# Shaping a minibinder to a Comatulida thioesterase

The binder covered a surface of acyl-coenzyme A thioesterase 13-like from Comatulida that comprised a helix near the N-terminus, the loops on either side of it, and the end of a later helix with its following loop. Small and hydrophobic side chains lay there among polar and charged ones.

Target sequence: MAGSKSNATFQAIKQITQHVANTKRYDRVLRNIQVVSAKPGHCVCRLKVDEEHLNMYGTMHGGYISTLIDSVTTFALLSTEAGTAGVSVNLNVSFHKAAKPGDEVTIDGKVMKQGRTLAFTEAQLTNSDGVVLATGQHVKHVGSS

Starting binder, a 94-residue helical protein: SAEERLRRAREEVLAEIEREGARFGPAFGPALEALLAAARELGEPRPGESAAERFARLFQRVIERRRADFESDDVFIQATVLANRIALRLERNQ

Predicted structure:
Amino acid sequence: MAGSKSNATFQAIKQITQHVANTKRYDRVLRNIQVVSAKPGHCVCRLKVDEEHLNMYGTMHGGYISTLIDSVTTFALLSTEAGTAGVSVNLNVSFHKAAKPGDEVTIDGKVMKQGRTLAFTEAQLTNSDGVVLATGQHVKHVGSS
Amino acid sequence: SAEERLRRAREEVLAEIEREGARFGPAFGPALEALLAAARELGEPRPGESAAERFARLFQRVIERRRADFESDDVFIQATVLANRIALRLERNQ
Repeated sequence: MAGSKSNATFQAIKQITQHVANTKRYDRVLRNIQVVSAKPGHCVCRLKVDEEHLNMYGTMHGGYISTLIDSVTTFALLSTEAGTAGVSVNLNVSFHKAAKPGDEVTIDGKVMKQGRTLAFTEAQLTNSDGVVLATGQHVKHVGSS
Repeated sequence: SAEERLRRAREEVLAEIEREGARFGPAFGPALEALLAAARELGEPRPGESAAERFARLFQRVIERRRADFESDDVFIQATVLANRIALRLERNQ
């Protein structure tokens, strides 16, 4: 039985996500996000697309997709032993397919490289059929001070 | 030896908690108390629960019981990130 497997990272990321989603700050837009798993350098979240996430044409807003990528890659970075939130240097998002109300979206964020000054992260958004909706890269400065 | 590595890890954890507490001032006090309380029990493992799991569980319980003491977003986030760092360090040194 693998009952000794640590879930400390999952609980930490879940607590952080719940906390920021309940504040008055911008991150409250994440209020319905669910953390599915988290381990050092890897965070997976899930979200059901609702009316508040839509653009004027009734599909998931590209800016909100970008927010999800920004946030979940940051959660992945925070989950590492040496991780901090850092400051965004670059956020690049490619949009592949629209998501619609009622779709369940999975956001899979990973730390690809973590140096002393820069952290390189990536994320992928998929629907419940495993179809890629969007991909992104997020480079963060972690070495200031 | 494994026992010596764990003892060193606990000493490093306690020192790190004290250093972080000194950096954040009085607002970090409740977080510091929670982290120190959890860290002091690290040398008393139970079957089926690693030191990392025990630390995380004890810290989580203090957070839930003393939620009002963690009203500052910065303090809560920093304490939780530090607790994760500590748990990962303990896991590595088992």

Every structure and effect on binding described here was computed, not measured.

The binder met the target mainly through helix 5, with support from helix 3. Each mutant was built on the current lead, meaning the best design so far, and compared with it. Swaps always refer to binder residues.

## 1. Ala56→Ser

With Ala56→Ser in helix 3, predicted binding was essentially unchanged. Alanine packed against target Ala8, and serine did the same. Both side chains are small, and the added hydroxyl found no hydrogen-bond partner on the target, which may explain why it brought no advantage. The starting design remained the current lead.

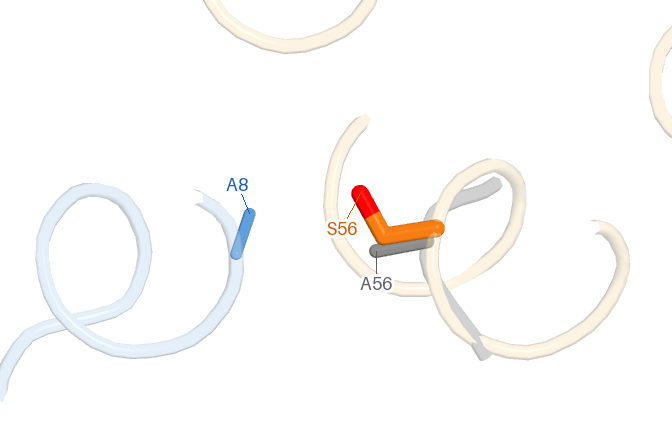
Ala56→Ser beside target Ala8, with the old side chain gray, the new one orange and target residues blue, as in all the close-ups. Each close-up shows one of several predicted models, with close polar atoms joined by dashes; the description keeps to bonds found in a majority of the models.

## 2. Gly48→Phe

The loop swap Gly48→Phe was predicted to bind about as well as the current lead and was not kept. Neither residue made a lasting contact with the target. An aromatic ring offers plenty of hydrophobic surface, but here it apparently had nothing on the target to rest against.

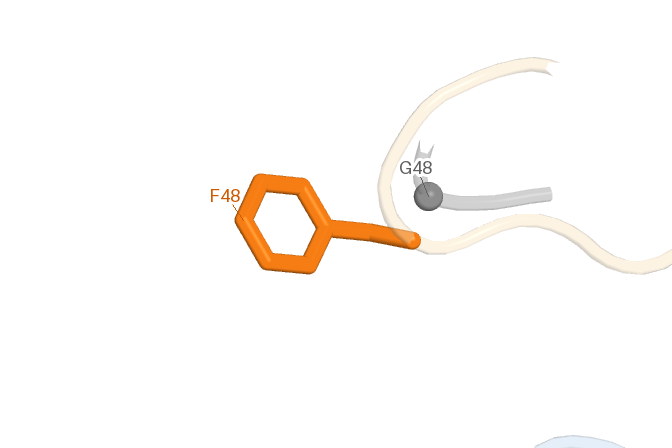
Gly48→Phe, with no target residue close enough to be drawn.

## 3. Ala52→Lys

Ala52→Lys gave a predicted loss and was dropped. The alanine, in helix 3, had only grazed target Ser6. The mutant could not be placed on the target reliably, so its contacts were unknown, though a long, charged side chain may have been hard to accommodate so near the target's N-terminal loop.

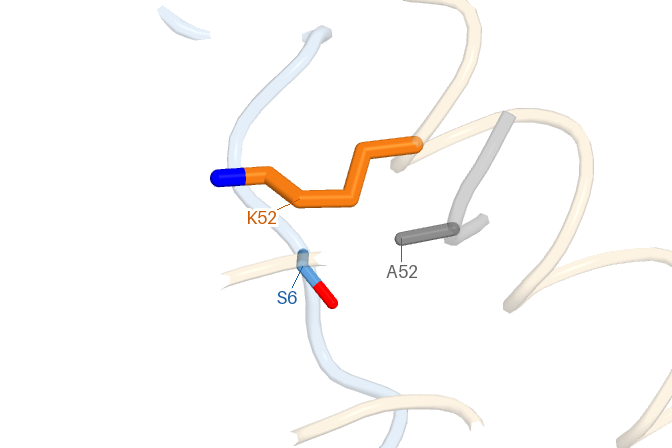
Ala52→Lys laid onto the earlier design's pose, near target Ser6.

## 4. Ser50→Leu

The Ser50→Leu mutant was expected to be a stronger binder and became the current lead. Serine, in the loop before helix 3, had merely brushed target Ser4, whereas leucine packed against target Ser6. Its greater reach probably turned a glancing encounter into useful contact. Even a polar stretch of chain has carbon atoms on which a hydrophobic side chain can lie.

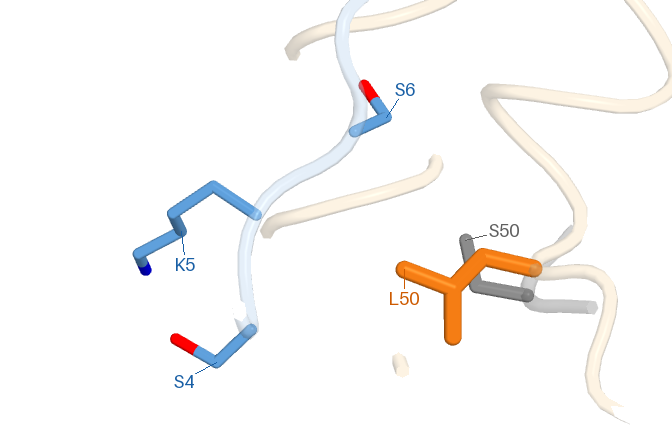
Ser50→Leu with target Ser4, Lys5 and Ser6.

## 5. Asp73→Asn + Phe76→Leu + Asn84→Arg

Together, Asp73→Asn + Phe76→Leu + Asn84→Arg produced a large predicted loss, and all three were discarded. Each position lay on the binding face of helix 5. Asp73 had hydrogen-bonded to target His19, packed against target His19 and Thr23, and formed a salt bridge with target Arg25. Phe76 had covered target Gln15 and His19. Asn84 had packed against target Thr9 and Ala12 while hydrogen-bonding to Thr9 and the backbone of target Ser79.

The mutant had no dependable binding geometry. It had given up a negative charge and an aromatic ring and acquired a bulky cation, and any of these could have been responsible.

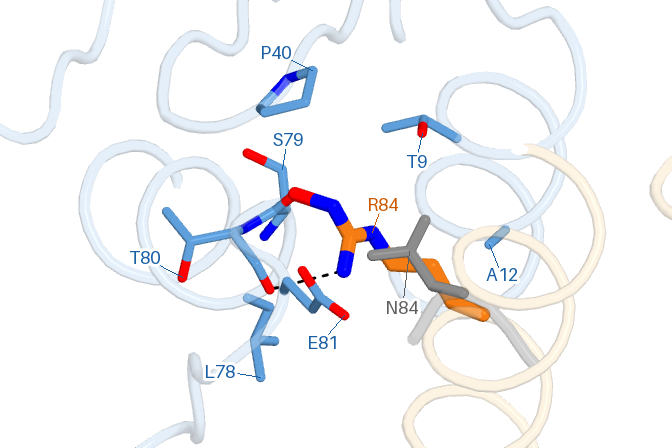
Asn84→Arg among target residues including Thr9, Ala12 and Ser79.

## 6. Asn84→Thr

On its own, Asn84→Thr was predicted to bind far worse and was set aside. Again, no reliable placement emerged. The asparagine amide had linked two separate parts of the target, Thr9 and the Ser79 backbone. Threonine is polar too, but shorter and branched near the main chain, so it probably could not span them. The much longer arginine in mutant 5 may also have missed this fit.

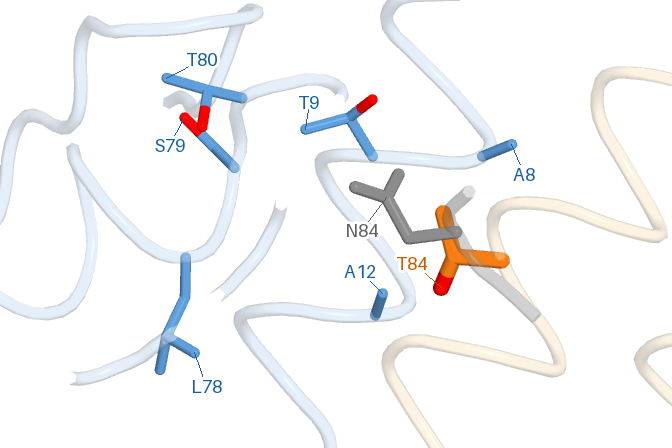
Asn84→Thr with nearby target residues including Thr9, Ala12 and Ser79.

## 7. Asp74→Glu

A predicted gain followed Asp74→Glu in helix 5, and this mutant took over as the current lead, retaining Leu50. Both acids formed a salt bridge with target Arg25. The contact was therefore of the same kind, but glutamate's extra methylene may have let the charges meet in a more comfortable geometry.

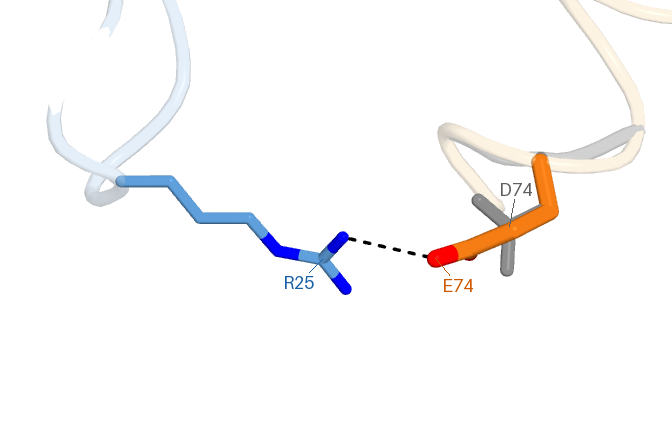
Asp74→Glu beside target Arg25.

## 8. Ala34→Val

Ala34→Val was expected to make a weaker binder and was not adopted. Neither side chain at this helix 2 position held any contact with the target. Elsewhere, binder Arg67 gained a hydrogen bond to target His19, while binder Phe76 lost its packing against target Gln15. Valine is bulkier than alanine and less suited to helices, so a shift within the binder may have reached the interface indirectly.

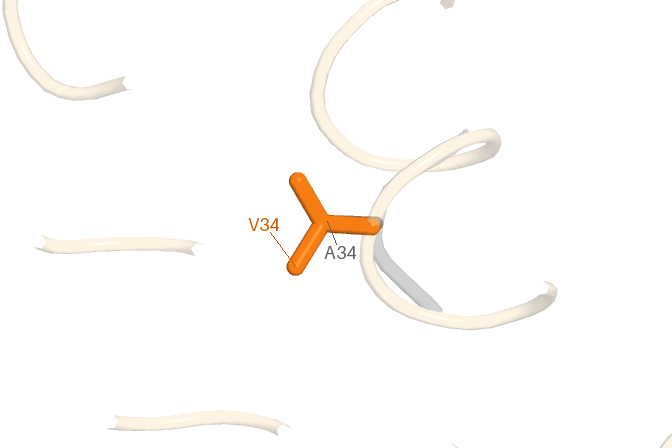
Ala34→Val, with no target residue near enough to appear.

## 9. Gln60→Leu + Glu74→Gln + Arg89→Glu

The mutant carrying Gln60→Leu + Glu74→Gln + Arg89→Glu was predicted to bind worse, so the current lead stood. In helix 3, Leu60 preserved packing against target Gln15 but could not make glutamine's hydrogen bond to it. In helix 5, neutral Gln74 lost the salt bridge with target Arg25, and Glu89 lost the faint contact that arginine had made with target Glu81.

Binder Val81 picked up packing against target Gly83, but binder Arg85 lost its hydrogen bond to the target Glu81 backbone. Poorer charge matching and fewer hydrogen bonds were plausible causes, although no single swap could be blamed.

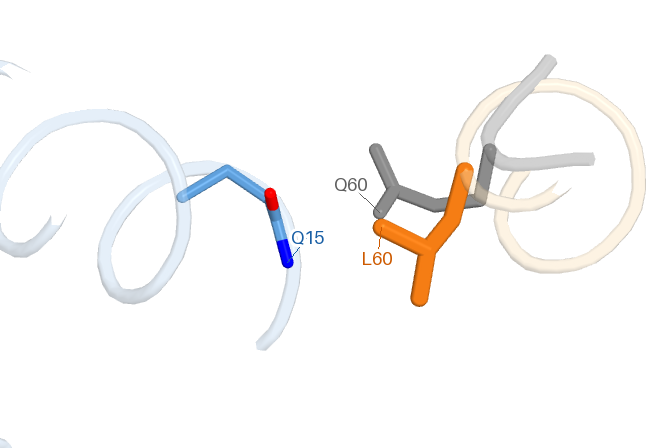
Gln60→Leu beside target Gln15.

## 10. Arg5→Glu + Glu53→Asp + Ile86→Val

Arg5→Glu + Glu53→Asp + Ile86→Val brought a large predicted gain, and all three joined Leu50 and Glu74 in the current lead. Position 5 in helix 1 and position 86 in helix 5 had no persistent target contact before or after. In helix 3, Asp53 kept glutamate's packing against target Ser6 and its hydrogen bond to the target Asn7 backbone, but no longer packed against Asn7.

Binder Arg85 gained a hydrogen bond to the backbone of target Gly83, while binder Gln60 and Asn84 stopped packing against target Gln15 and Ala12, respectively. The shorter acid may have seated the binder differently, but this mutant alone could not apportion the credit.

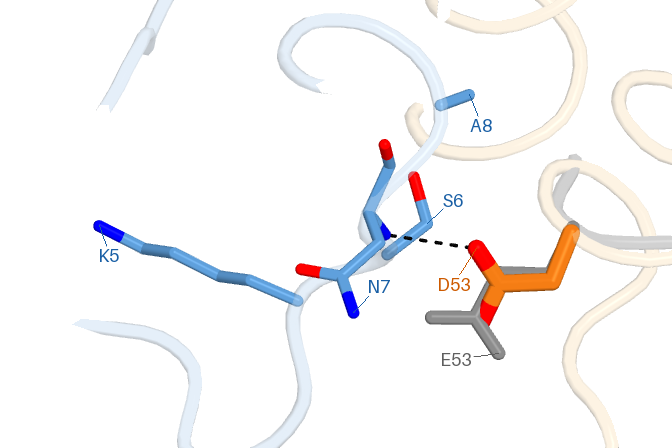
Glu53→Asp with target Lys5, Ser6, Asn7 and Ala8.

## 11. Glu91→Phe

With Glu91→Phe, the design was expected to be a much weaker binder, and the swap was abandoned. Near the end of helix 5, glutamate had lightly touched target Ser4, Lys5 and Ser6. The mutant's position on the target was uncertain. A rigid, uncharged ring may have suited this polar spot less well than a flexible acid near a lysine.

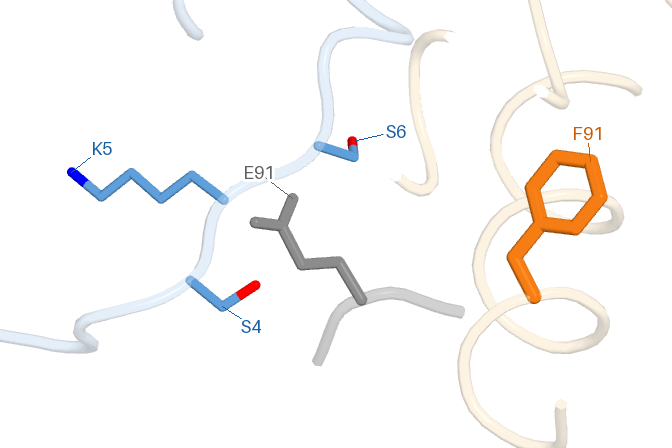
Glu91→Phe laid onto the earlier design's pose, near target Ser4, Lys5 and Ser6.

## 12. Phe70→Gln + Ser72→Thr + Ala87→Gly

Phe70→Gln + Ser72→Thr + Ala87→Gly was predicted to bind much worse, and none was retained. Phe70 in helix 4 and Ser72 in the following loop had skimmed target His19, as Ala87 in helix 5 had skimmed target Ala8. Such slight contacts hardly explained why no convincing complex emerged. Losing an aromatic ring or placing flexible glycine in the main binding helix may have disturbed the binder's own shape.

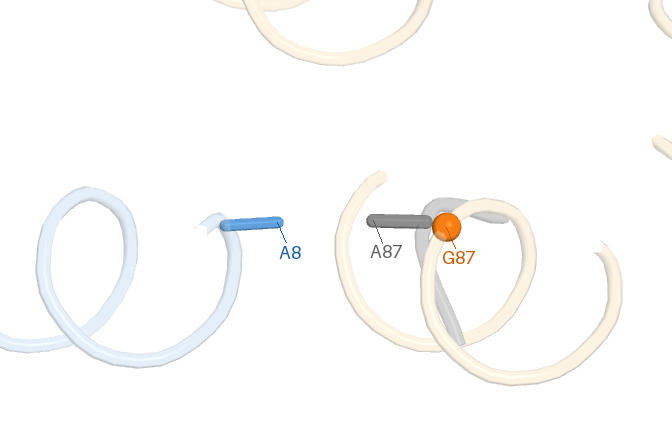
Ala87→Gly near target Ala8.

## 13. Thr80→Pro

The outcome of Thr80→Pro was a large predicted loss, leaving the current lead in place. Threonine, in the middle of helix 5, had packed against target Ala12 and Ile16. Proline kept both and added target Gln15. Binder Val81 also gained packing against target Leu78, although binder Phe76 lost target Gln15.

Proline lacks the backbone NH needed for a helical hydrogen bond. Strain in the main binding helix probably outweighed the added contacts.

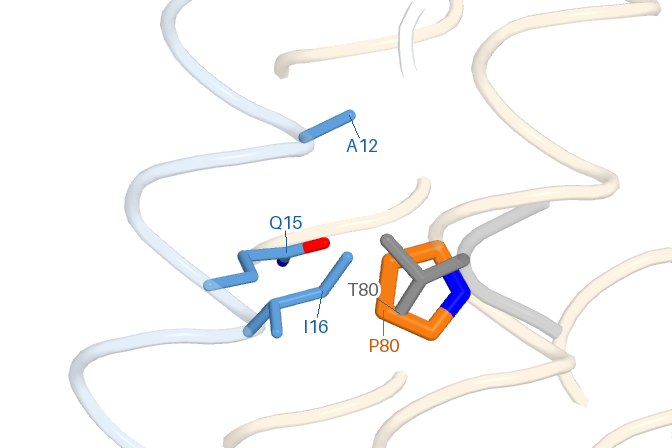
Thr80→Pro with target Ala12, Gln15 and Ile16.

## 14. Leu58→Lys

Leu58→Lys was expected to yield a far weaker binder and was not carried forward. This helix 3 leucine made no regular contact with the target, yet its replacement left the binding arrangement unresolved. Leucine may have helped hold the binder's helices together, a role that charged lysine would fill poorly.

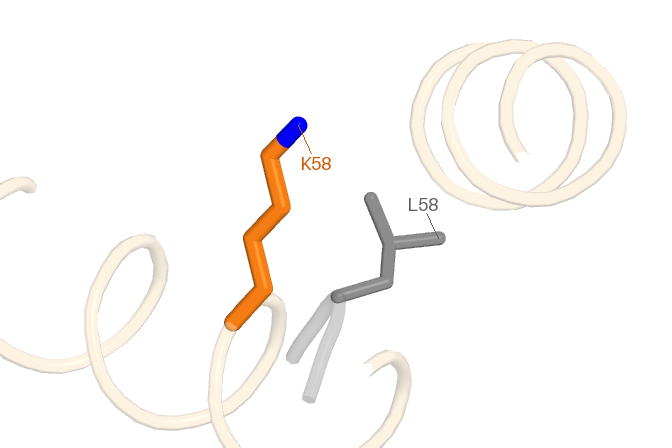
Leu58→Lys laid onto the earlier design's pose, with no target residue close enough to be drawn.

## 15. Ala34→Val + Arg54→Leu + Thr80→Pro

For Ala34→Val + Arg54→Leu + Thr80→Pro, the predicted loss was large, and the current lead was kept. Position 34 in helix 2 and position 54 in helix 3 stayed out of steady contact with the target. Pro80 again added target Gln15 to Ala12 and Ile16, and binder Phe76 again lost Gln15. Proline had sufficed for a large predicted loss in mutant 13, making it the likeliest cause, while the effect of Leu54 remained unknown.

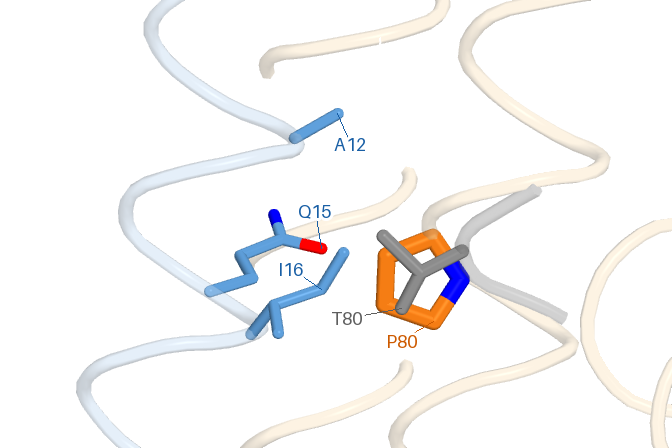
Thr80→Pro, one of three swaps in this mutant, with target Ala12, Gln15 and Ile16.

## 16. Phe70→Gly

The single swap Phe70→Gly was predicted to bind far worse and was discarded. A marginal contact with target His19 vanished, and the nearby interface rearranged. Binder Asp73 lost its hydrogen bond to target Thr23 and both its packing and its salt bridge with target Arg25. New packing, of binder Gln60 against target Gln15 and of binder Asp73 and Ile77 against target His19, did not compensate.

The ring may have braced the turn into helix 5 and so helped position Asp73. Its removal could also have contributed to the result for mutant 12.

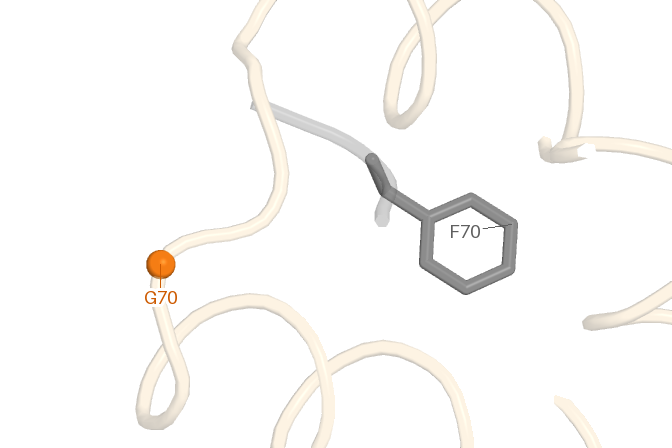
Phe70→Gly with the old binder laid onto the new pose and no target residue close enough to be drawn.

## 17. Asp53→Glu

Restoring the original residue with Asp53→Glu caused a large predicted loss, so aspartate stayed. Glutamate still packed against target Ser6 but lacked the hydrogen bond to the target Asn7 backbone. It had made that bond in an earlier lead, so its extra length seemed to be a poor fit in this particular setting.

This reversal isolated one swap from mutant 10. It showed that Asp53 mattered to the predicted gain, without settling whether binder Glu5 or Val86 also helped.

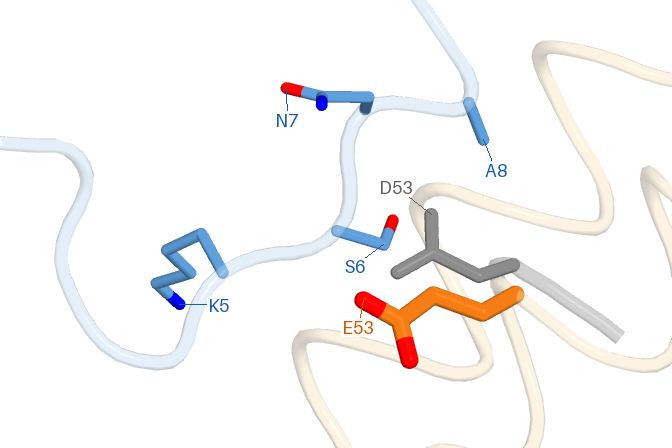
Asp53→Glu with target Lys5, Ser6, Asn7 and Ala8.

## 18. Phe76→Arg + Leu88→Val + Glu91→Val

The combination Phe76→Arg + Leu88→Val + Glu91→Val was expected to be a much weaker binder and went no further. Along helix 5, Phe76 had packed against target Gln15 and His19, Leu88 had rested on target Pro40 and Glu81, and Glu91 had brushed target Ser4 to Ser6.

The mutant could not be positioned with confidence. Arginine may have been a poor substitute for the flat ring, valine too short at 88, or the acid missed at 91, as in mutant 11. These possibilities could not be separated.

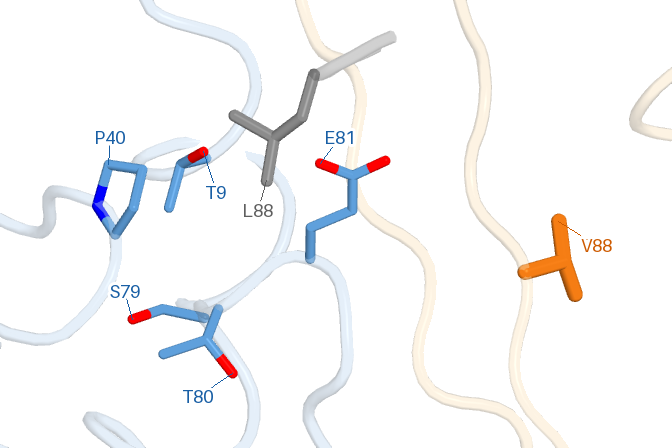
Leu88→Val laid onto the earlier design's pose, with target residues including Pro40 and Glu81.

## 19. Ala38→Gly

Ala38→Gly made no appreciable difference to predicted binding and was not taken up. Neither residue at this helix 2 position engaged the target. Glycine generally destabilizes helices, but any such cost was not apparent this far from the interface.

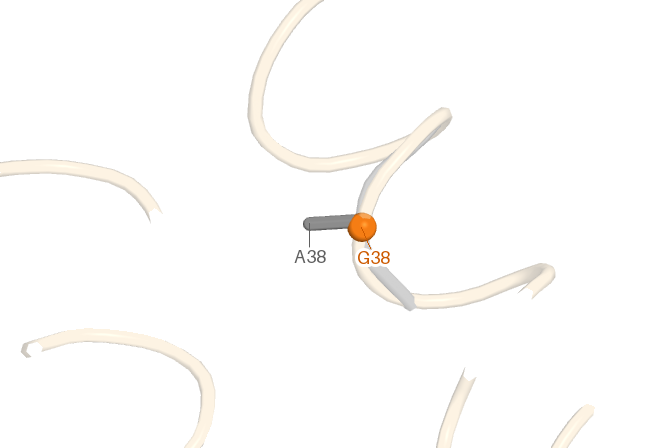
Ala38→Gly, with no target residue near enough to appear.

## The resulting design

The best design overall was mutant 10, carrying Arg5→Glu + Ser50→Leu + Glu53→Asp + Asp74→Glu + Ile86→Val. It was predicted to bind far better than the starting design, with a confidently modelled interface.

Final binder sequence: SAEEELRRAREEVLAEIEREGARFGPAFGPALEALLAAARELGEPRPGELAADRFARLFQRVIERRRADFESDEVFIQATVLANRVALRLERNQ

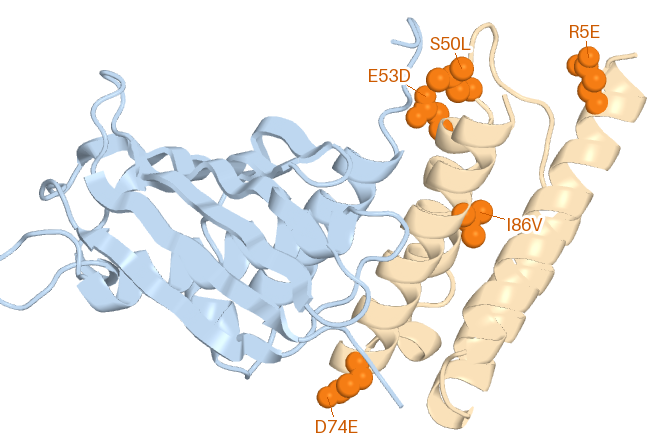
The final complex, with the target pale blue, the binder pale orange and side chains that differ from the start shown as orange spheres.

## What the predictions favored for this target

Binder helix 5 carried most of the interface, with its charges matched to the target's. At one end, Asp73 and Glu74 paired with target Arg25, with glutamate preferred over aspartate at 74. At the other, Arg85, Arg89 and Arg92 gathered around target Glu81. Between these ends, binder Phe76, Ile77 and Thr80 covered the target helix at Ala12, Gln15, Ile16 and His19, the amide of binder Asn84 bridged target Thr9 and Ser79, and binder Leu88 lay against target Pro40. Several of these residues were never varied alone, so their importance was inferred from their contacts.

Near the target's N-terminus, the predictions favored a hydrophobic leucine at binder position 50, a short acid at 53 and small residues at 52 and 56, with glutamate retained at 91.

They argued against proline in the middle of helix 5, threonine in place of Asn84, a long charged residue at 52 and an aromatic ring at 91. They also favored keeping binder Ala34, Leu58 and Phe70, which had little or no target contact but probably helped hold the binding face in shape.